# A minibinder against a family 1 glycosyl transferase

The target was a family 1 glycosyl transferase from Bacteria candidate phyla, possibly a single domain of it: MRIGIDARIWGSYGRGVGRYIQNLVENLERVDRKNHYFIFLRENGFNSYRPKSKNFHKVLADVPWYGAQEQVIMPGIFSASNLDLLHIPHFNAPLLYRGKMVVTIHDLTMLKFGGKETSTLPAPVFFVKRVGLRLVTESAARRASAVIVLSQFVKDDVAKTFGISSKNIFVTYESGILAGKGRADREREIENVLEKYRITKPYFLYVGAFYPHKNVDRLVEAVKILNEKLKKPAQLVLAGGKDAFLEKVVRKALAVGALRYISLTDHVTDADLIDLYLESEAYVQPSLSEGFGLQTVEAMALGIPVVQSNASCLPEIAGEAALYFDPYDPRDMAAKLDKVLTSATLRKKLISKGLKRAKDFSWEKMARETLAVYRKAAK

The starting design was a 66-residue minibinder: LSPYSEEYLRGAMETALAEMKRRGMTDEEAKEFNDQLDRLLRGELTDEETDRLEELAFKLFYKYMQ

Folding the sequences together gives this model.
């Protein structure tokens, strides 16, 4: 088969779709020597990607993903490669492409949590964004020969939201991206990281963006409640690049008198991030919605206790390896944080179960499962 | 990098509208949608009228883009 993968987002900053595509392509090289792969890349990705297998071919497609003209330009570029199957690893499948497609839908969070109450946009702009997003996403899901999702929760959500058959929706779990990094250097680097970011122990770690559905403002409230009862203060480290929603989180922290417990790191390297995990009391994921829970898997693989929301895919991913709270109840959050802080027995149990659970996730397994979907979709 | 930019989503909507016309959307259906969209751009729609315009958009999508 001639299989196209739209990898124009390759090498983009962050942990999102770019990391998904890169890990998929690299692991497909190891598991599939029979099919011919055509990897569509922008200039930077094209220059940096070096295929290790003869059956992997890079194709220059220097068209911005999510750009104004991609819907018009990309169908011709894909068609020129004479593909049997095209994999679009996000919802931006070209409306005019006529060939067989596999589409990955990471989550429906923005369709469900992007309501009027969270927007200050003019009504016409909000309308265009909401209608356009649903149109593109639903079209991708209905037109694809197969839909890939990253959790059973998202599979059920896509099937229900669009009224499409679940037999065409396939779950392929991701894995952590930090696994096996920095273990030899961790002790020496940890002291530097805490000094670098002016962090005092004990602390809880959150990693990610600050969108409303991440629910970090309620976590800030929970940390205030927790510290009202502690002799030695516990910090909350927020590791993530500054975005438009961080200011709202900081204003919440100021308003409730929690700012003194909050450390903001901005962007951190993968090496620094490993050290931040390793010295934390627990990783905390307060989200109302997640597609997979990458940070949960990373924390479990590093032997870090996880305290998290009982919402979305999070119970599916961590199973018994996390302590769960109601994400709408800051007092319940605070109680669970206190439990992990004060119970060595609970910490040992969560660490042990987390290390075991993390072994269930593998990028090679994900690539093999994706290849099985390709074979089924091409029929 | 934002899949949520107005520019991208507007381009997608325009592409869909052109394709629906090629698939047999009538001039009267197109005029109805465009007239209401023009009213929205001028700030002349209530929230209820805006919701009805969204419903119309998806009705046309289901009819022609299946």
């Amino acid at each position: 088969m001639r299989i196209g993968i739209d990898a124009r987002i390759w090498g983009s900053y962050g942990r999102g779709v770019g990391r998904y595509i890169q890990n998929l392509v690299e692991n497909l090289e190891r598991v599939d020597r029979k099919n011919h792969y055509f990897i569509f890349l922008r200039e930077n990705g094209f220059n940096s990607y070096r295929p290790k297998s003869k059956n992997f071919h890079k194709v220059l497609a220097d068209v911005p993903w999510y750009g104004a003209q991609e819907q018009v330009i990309m169908p011709g570029i894909f068609s020129a490669s004479n593909l049997d199957l095209l994999h679009i690893p996000h919802f931006n499948a070209p409306l005019l492409y006529r060939g067989k497609m596999v589409v990955t839908i990471h989550d429906l969070t923005m369709l469900k949590f992007g309501g009027k109450e969270t927007s200050t946009l003019p009504a016409p702009v909000f309308f265009v964004k909401r209608v356009g997003l649903r149109l593109v996403t639903e079209s991708a899901a209905r037109r694809a020969s197969a839909v890939i999702v990253l959790s059973q929760f998202v599979k059920d959500d896509v099937a229900k939201t669009f009224g499409i058959s679940s037999k065409n929706i396939f779950v392929t779990y991701e894995s952590g991206i930090l696994a096996g990094k920095g273990r030899a250097d961790r002790e020496r680097e940890i002291e530097n990281v805490l000094e670098k970011y002016r962090i005092t122990k004990p602390y809880f770690l959150y990693v990610g963006a600050f969108y409303p559905h991440k629910n970090v403002d309620r976590l800030v409230e929970a940390v205030k409640i927790l510290n009202e009862k502690l002799k030695k203060p516990a910090q909350l480290v927020l590791a993530g690049g500054k975005d438009a929603f961080l200011e709202k989180v900081v204003r919440k922290a100021l308003a409730v008198g929690a700012l003194r417990y909050i450390s903001l790191t901005d962007h951190v390297t993968d090496a620094d991030l490993i050290d931040l995990y390793l010295e934390s009391e627990a990783y905390v994921q307060p989200s109302l919605s997640e597609g997979f829970g990458l940070q949960t898997v990373e924390a479990m693989a590093l032997g870090i206790p996880v305290v998290q929301s009982n919402a979305s895919c999070l119970p599916e991913i961590a199973g018994e390896a996390a302590l769960y709270f109601d994400p709408y109840d800051p007092r319940d959050m605070a109680a669970k944080l206190d439990k992990v802080l004060t119970s060595a027995t609970l910490r040992k149990k969560l660490i042990s179960k987390g290390l075991k659970r993390a072994k269930d996730f593998s990028w090679e397994k994900m690539a093999r499962e994706t290849l099985a979907v390709y074979r089924k979709a091409a029929k | 990098l934002s899949p949520y930019s107005e520019e991208y989503l507007r381009g997608a909507m325009e592409t869909a509208l052109a394709e629906m016309k090629r698939r047999g959307m009538t001039d009267e259906e197109a005029k109805e949608f465009n007239d209401q969209l023009d009213r929205l751009l001028r700030g002349e729609l209530t929230d209820e009228e805006t919701d009805r315009l969204e419903e119309l958009a998806f009705k046309l999508f289901y009819k022609y883009m299946q």

The site centred on a target helix running from about A123 to R142, together with nearby target residues such as Y66, F91 and R98. The binder faced it with three helices and an N-terminal loop. Every binding outcome here came from scoring predicted structures, and nothing was measured. Each candidate was made from the best design so far, the template, and compared with it.

## Binder helices 1 and 3

The first candidate, L9Y/M13I, was predicted to improve binding. In binder helix 1, L9 had rested against target K129, G132 and L133. Tyrosine kept those partners and also reached target F91 and V128, while I13 met target V128, V131 and G132, as methionine had. The larger ring may have filled the space better, but the mutations came together, so neither could take the credit alone. Both entered the template.

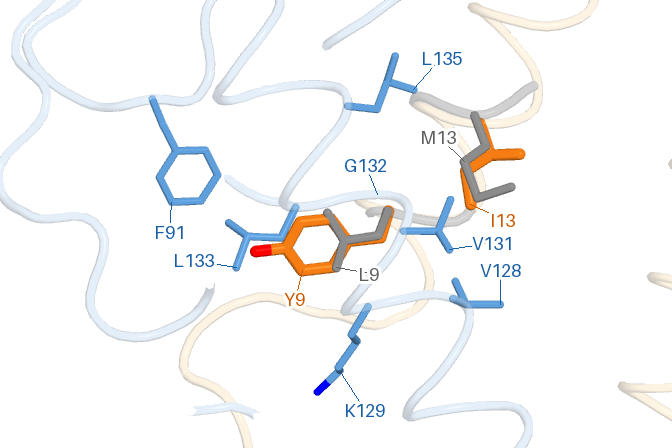
L9Y/M13I, with old side chains in gray, new ones in orange, and target residues including F91, V128, K129 and V131 in blue. These views use one predicted model apiece and draw its polar contacts as dashes; the text counts only contacts that most of the models share.

L53D, in helix 3, was expected to hurt badly. Leucine had lain against target F127, whereas aspartate found no lasting partner. Salt bridges appeared from binder D51 and E55 to target R130 and R134, but apparently could not make up for putting a charge where a hydrophobic contact had been. The template kept L53.

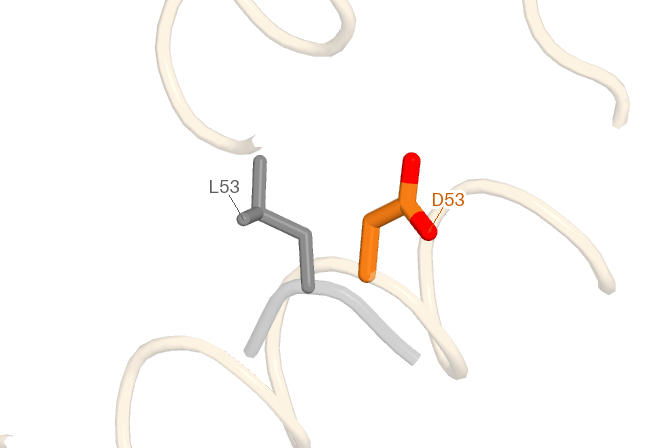
L53D, with the old binder laid onto the new pose and no target residue near enough to draw.

R22G left predicted binding about the same. Binder R22 had sat near target R98, another positive charge, and glycine made no steady contact. Any relief from repulsion may have been small, or offset by glycine's poor fit in a helix. The mutation was not kept.

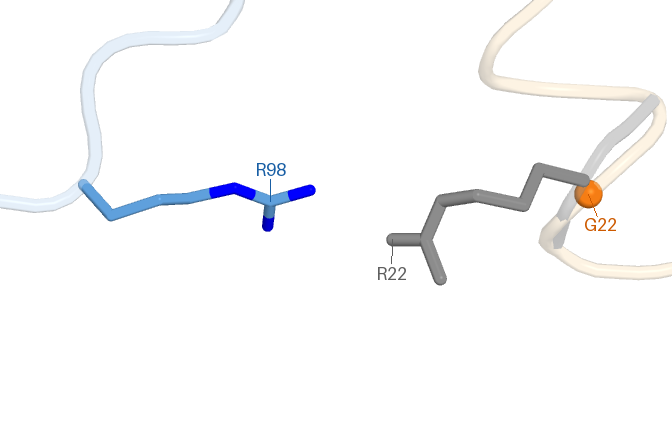
R22G beside target R98.

## The binder's N-terminal end

For S2V/Y9W, the predicted effect was strongly negative. Binder S2 had only grazed target K129, while Y9 had been nestled between target F91 and the central helix. The candidate could not be placed on the target with confidence, so there were no new contacts to interpret. Tryptophan may have been too bulky, though the valine could not be ruled out. Both were dropped.

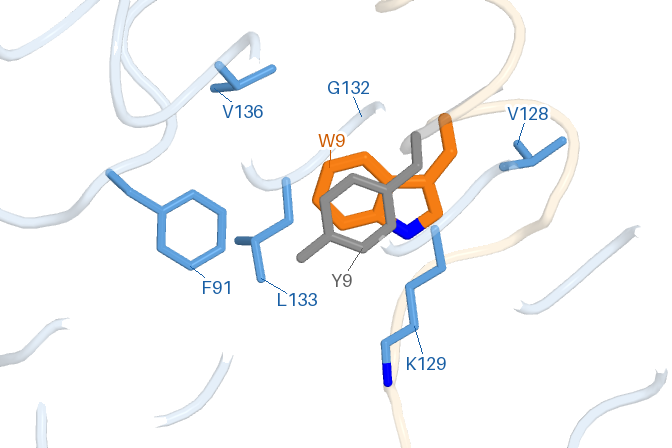
Y9W among target F91, V128, K129, G132, L133 and V136.

With Y8I, the binder was predicted to bind far more weakly. Its tyrosine had spanned target Y66, G67, E70 and V136, and isoleucine reached only Y66. Nearby, binder Y4 lost its packing against target Y66 and F91, and binder S5 lost a hydrogen bond to the target backbone. A short, branched side chain seemed unable to hold this region in place, and Y8 stayed.

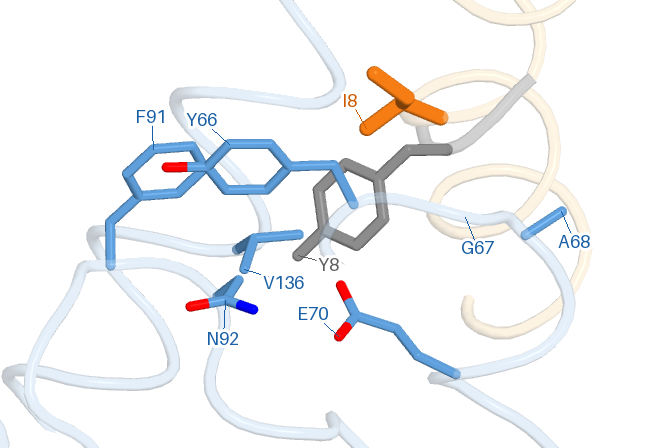
Y8I with surrounding target residues, including Y66, G67, E70 and V136.

## The central target helix and its surroundings

A57F was predicted to strengthen binding greatly. From binder helix 3, alanine had scarcely reached target V131. Phenylalanine settled against both V131 and L135, probably covering hydrophobic surface that a methyl group had left open. Among other shifts, binder F58 gained target L135, and binder E54 formed a salt bridge with target R134. This candidate became the template.

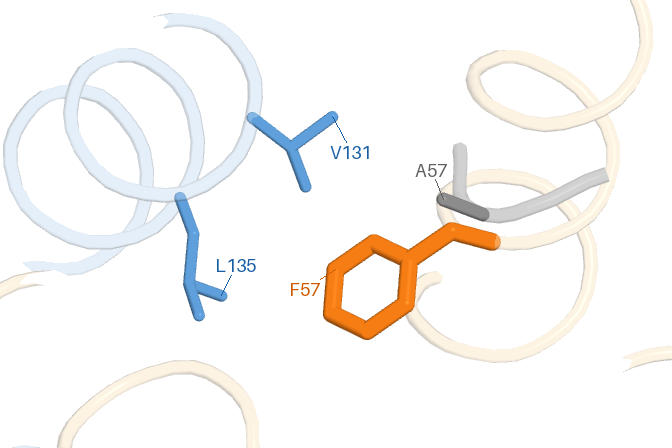
A57F facing target V131 and L135.

T15V/E55D made little difference to predicted binding. Valine kept threonine's contacts with target L95 and L96 but lost Q71, and the shorter aspartate gave up the salt bridge from binder E55 to target R134. Neither lost contact appeared essential, and the template stood.

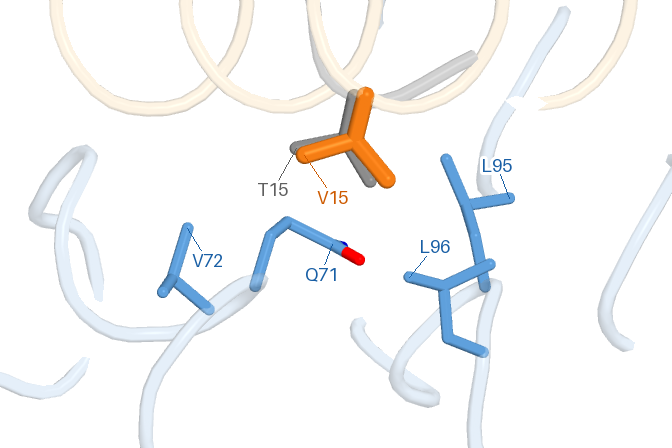
T15V near target Q71, V72, L95 and L96.

The predicted effect of E7Q/L41Y was neutral too. Glutamine rested on target A68, which glutamate had only brushed, and tyrosine in binder helix 2 met target P124, just as leucine had. The extra bulk found no new partner, and neither mutation was carried forward.

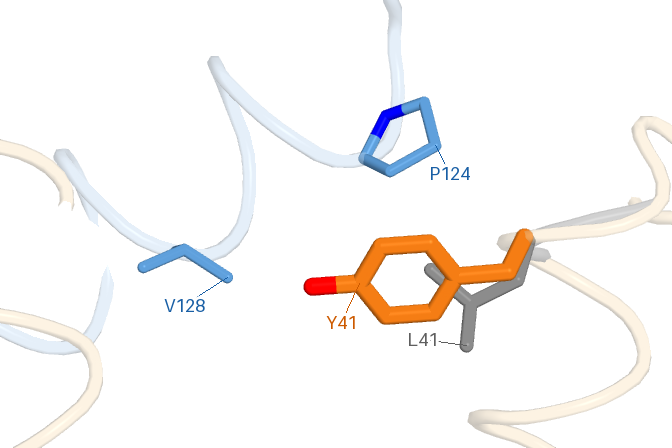
L41Y beside target P124 and V128.

L40Y/F58Q was predicted to impair binding severely. Binder L40 had fitted against target A123, P124 and F127, and binder F58 against target V131, R134 and L135. With both changed, no reliable binding arrangement emerged. Crowding at position 40, loss of the ring at 58, or both could have been responsible. The pair was set aside.

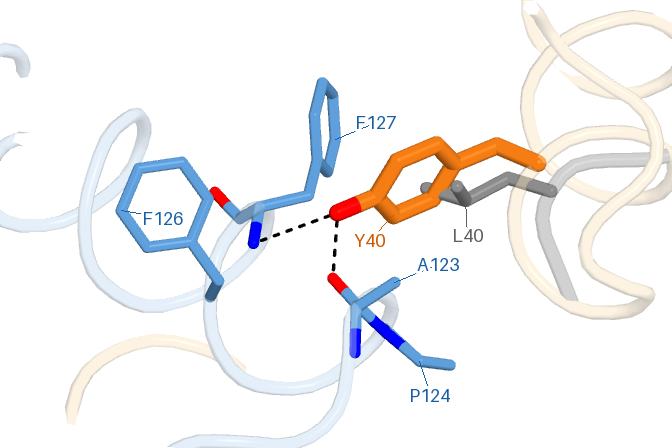
L40Y with target A123, P124, F126 and F127.

S2D/K59E was expected neither to help nor to hurt. Serine had made only glancing contact with target Y211, and aspartate formed a salt bridge with target K129. Binder position 59 had no stable partner with either charge. A charge pair from a terminal loop may be worth little in competition with water. The template was unchanged.

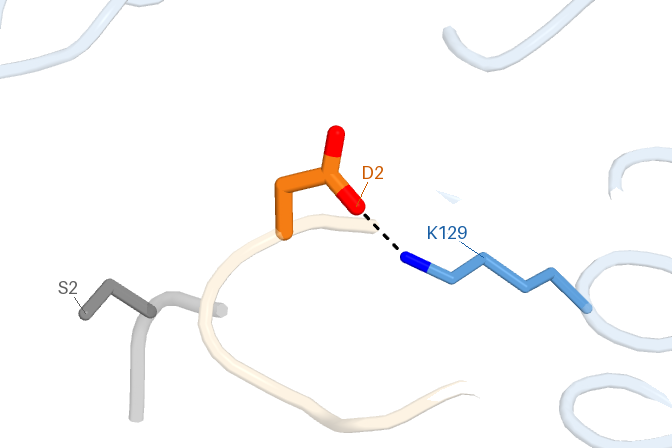
S2D and target K129, with the old binder laid onto the new pose.

## The C-terminal part of binder helix 3

F58Q alone was predicted to weaken binding sharply. Glutamine still lay against target R134 but lost the ring's contacts with V131 and L135, and the salt bridge from binder E54 to R134 disappeared. A polar amide was probably a poor cover for this hydrophobic patch, so F58 stayed. This mutation could have accounted for the result of L40Y/F58Q, which left the effect of L40Y unknown.

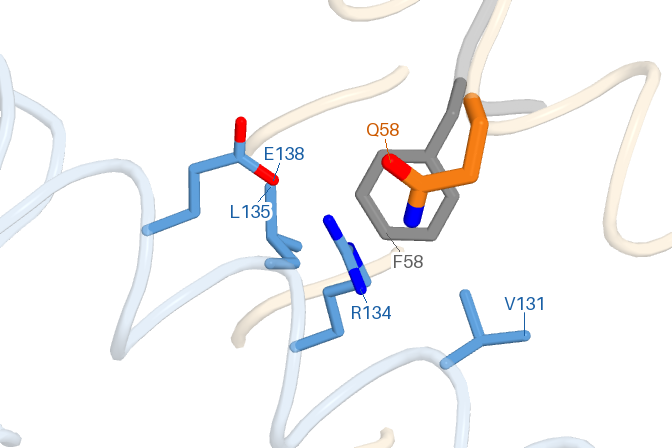
F58Q opposite target V131, R134, L135 and E138.

The F61M candidate was predicted to bind about as well as the template and did not replace it. Methionine leaned on target L135 as phenylalanine had, suggesting that a flexible hydrophobic chain could do the ring's job here.

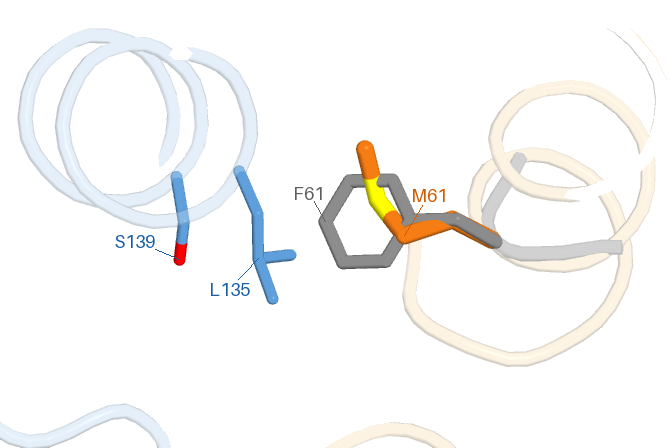
F61M next to target L135 and S139.

E6A/F58W had a negative predicted effect and was not kept. Binder position 6 traded target V125 for K129. Tryptophan held on to target R134 and L135 but lost V131, and binder E54 again lost its bridge to R134. The cost could not be assigned to either mutation alone.

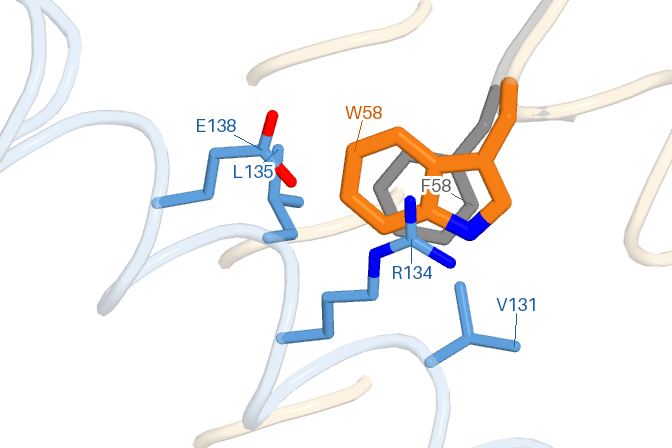
F58W, from E6A/F58W, with target V131, R134, L135 and E138.

For F58W/Q66V, predicted binding hardly moved, and the template stayed. This time tryptophan retained target V131, R134 and L135, while valine rested on target R142, which glutamine had barely reached. Binder E54 lost its bridge to R134 here too, so that loss alone was unlikely to explain the earlier declines. Tryptophan seemed tolerable in some settings: E6A may have hurt the previous candidate, or Q66V may have masked a cost in this one.

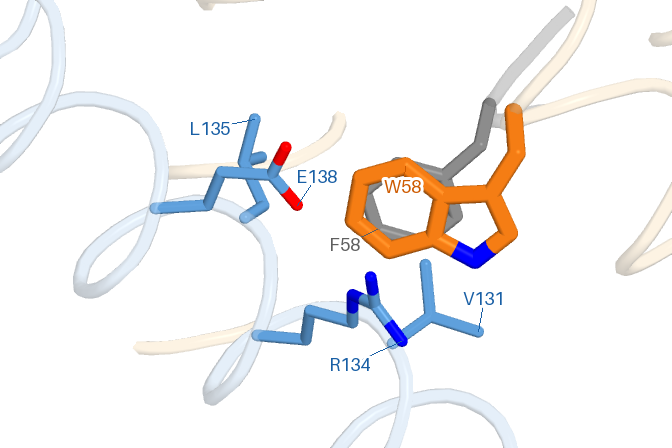
F58W, from F58W/Q66V, with target V131, R134, L135 and E138.

## Binder helix 1 beside target F91

Y9F brought no appreciable change in predicted binding. Phenylalanine touched target F91, V128, K129, G132 and L133, the same residues as tyrosine, which suggested that the hydroxyl added little. The template retained Y9.

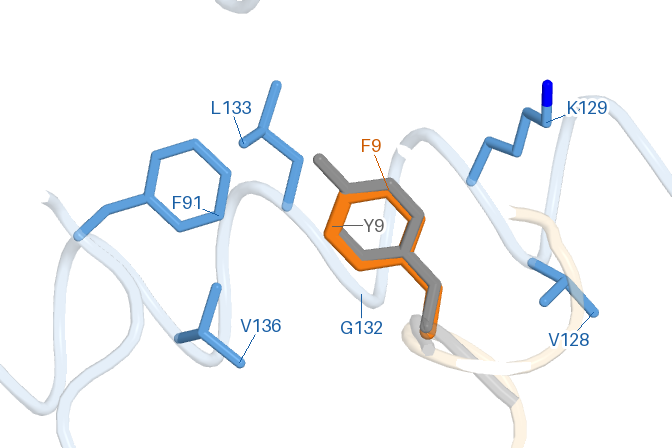
Y9F among target F91, V128, K129, G132, L133 and V136.

## The whole interface

The best design carried L9Y/M13I/A57F and, with a confidently modelled interface, was predicted to bind far more tightly than the start: LSPYSEEYYRGAIETALAEMKRRGMTDEEAKEFNDQLDRLLRGELTDEETDRLEELFFKLFYKYMQ

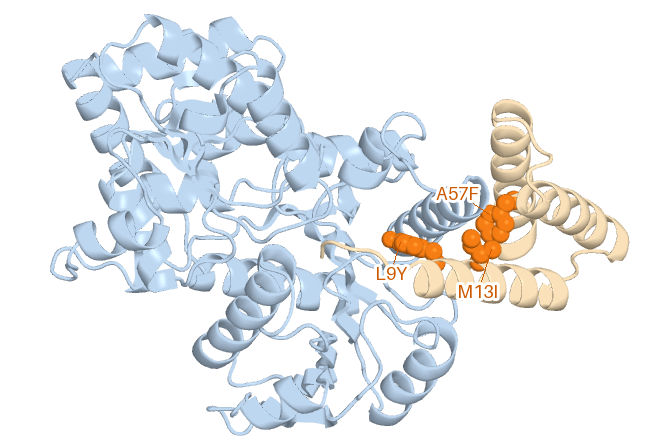
The final complex, with the target in pale blue, the binder in pale orange and the side chains of L9Y/M13I/A57F as orange spheres.

The predictions favored hydrophobic cover along the target's central helix. In binder helix 3, that meant leucine at 53 against target F127, and phenylalanines at 57 and 58 over target V131 and L135. In helix 1, they favored tyrosine at 8, reaching target Y66 and E70, and tyrosine or phenylalanine at 9 beside target F91, accompanied by isoleucine at 13.

Binder positions 15, 41 and 61 tolerated the substitutes tried, and adjusting peripheral charges brought no predicted gain. The predictions argued against aspartate at 53, a side chain as small as alanine at 57, a polar one such as glutamine at 58 and a short, branched one at 8. Tryptophan at 9 and tyrosine at 40 remained doubtful, since each was tried only alongside another mutation.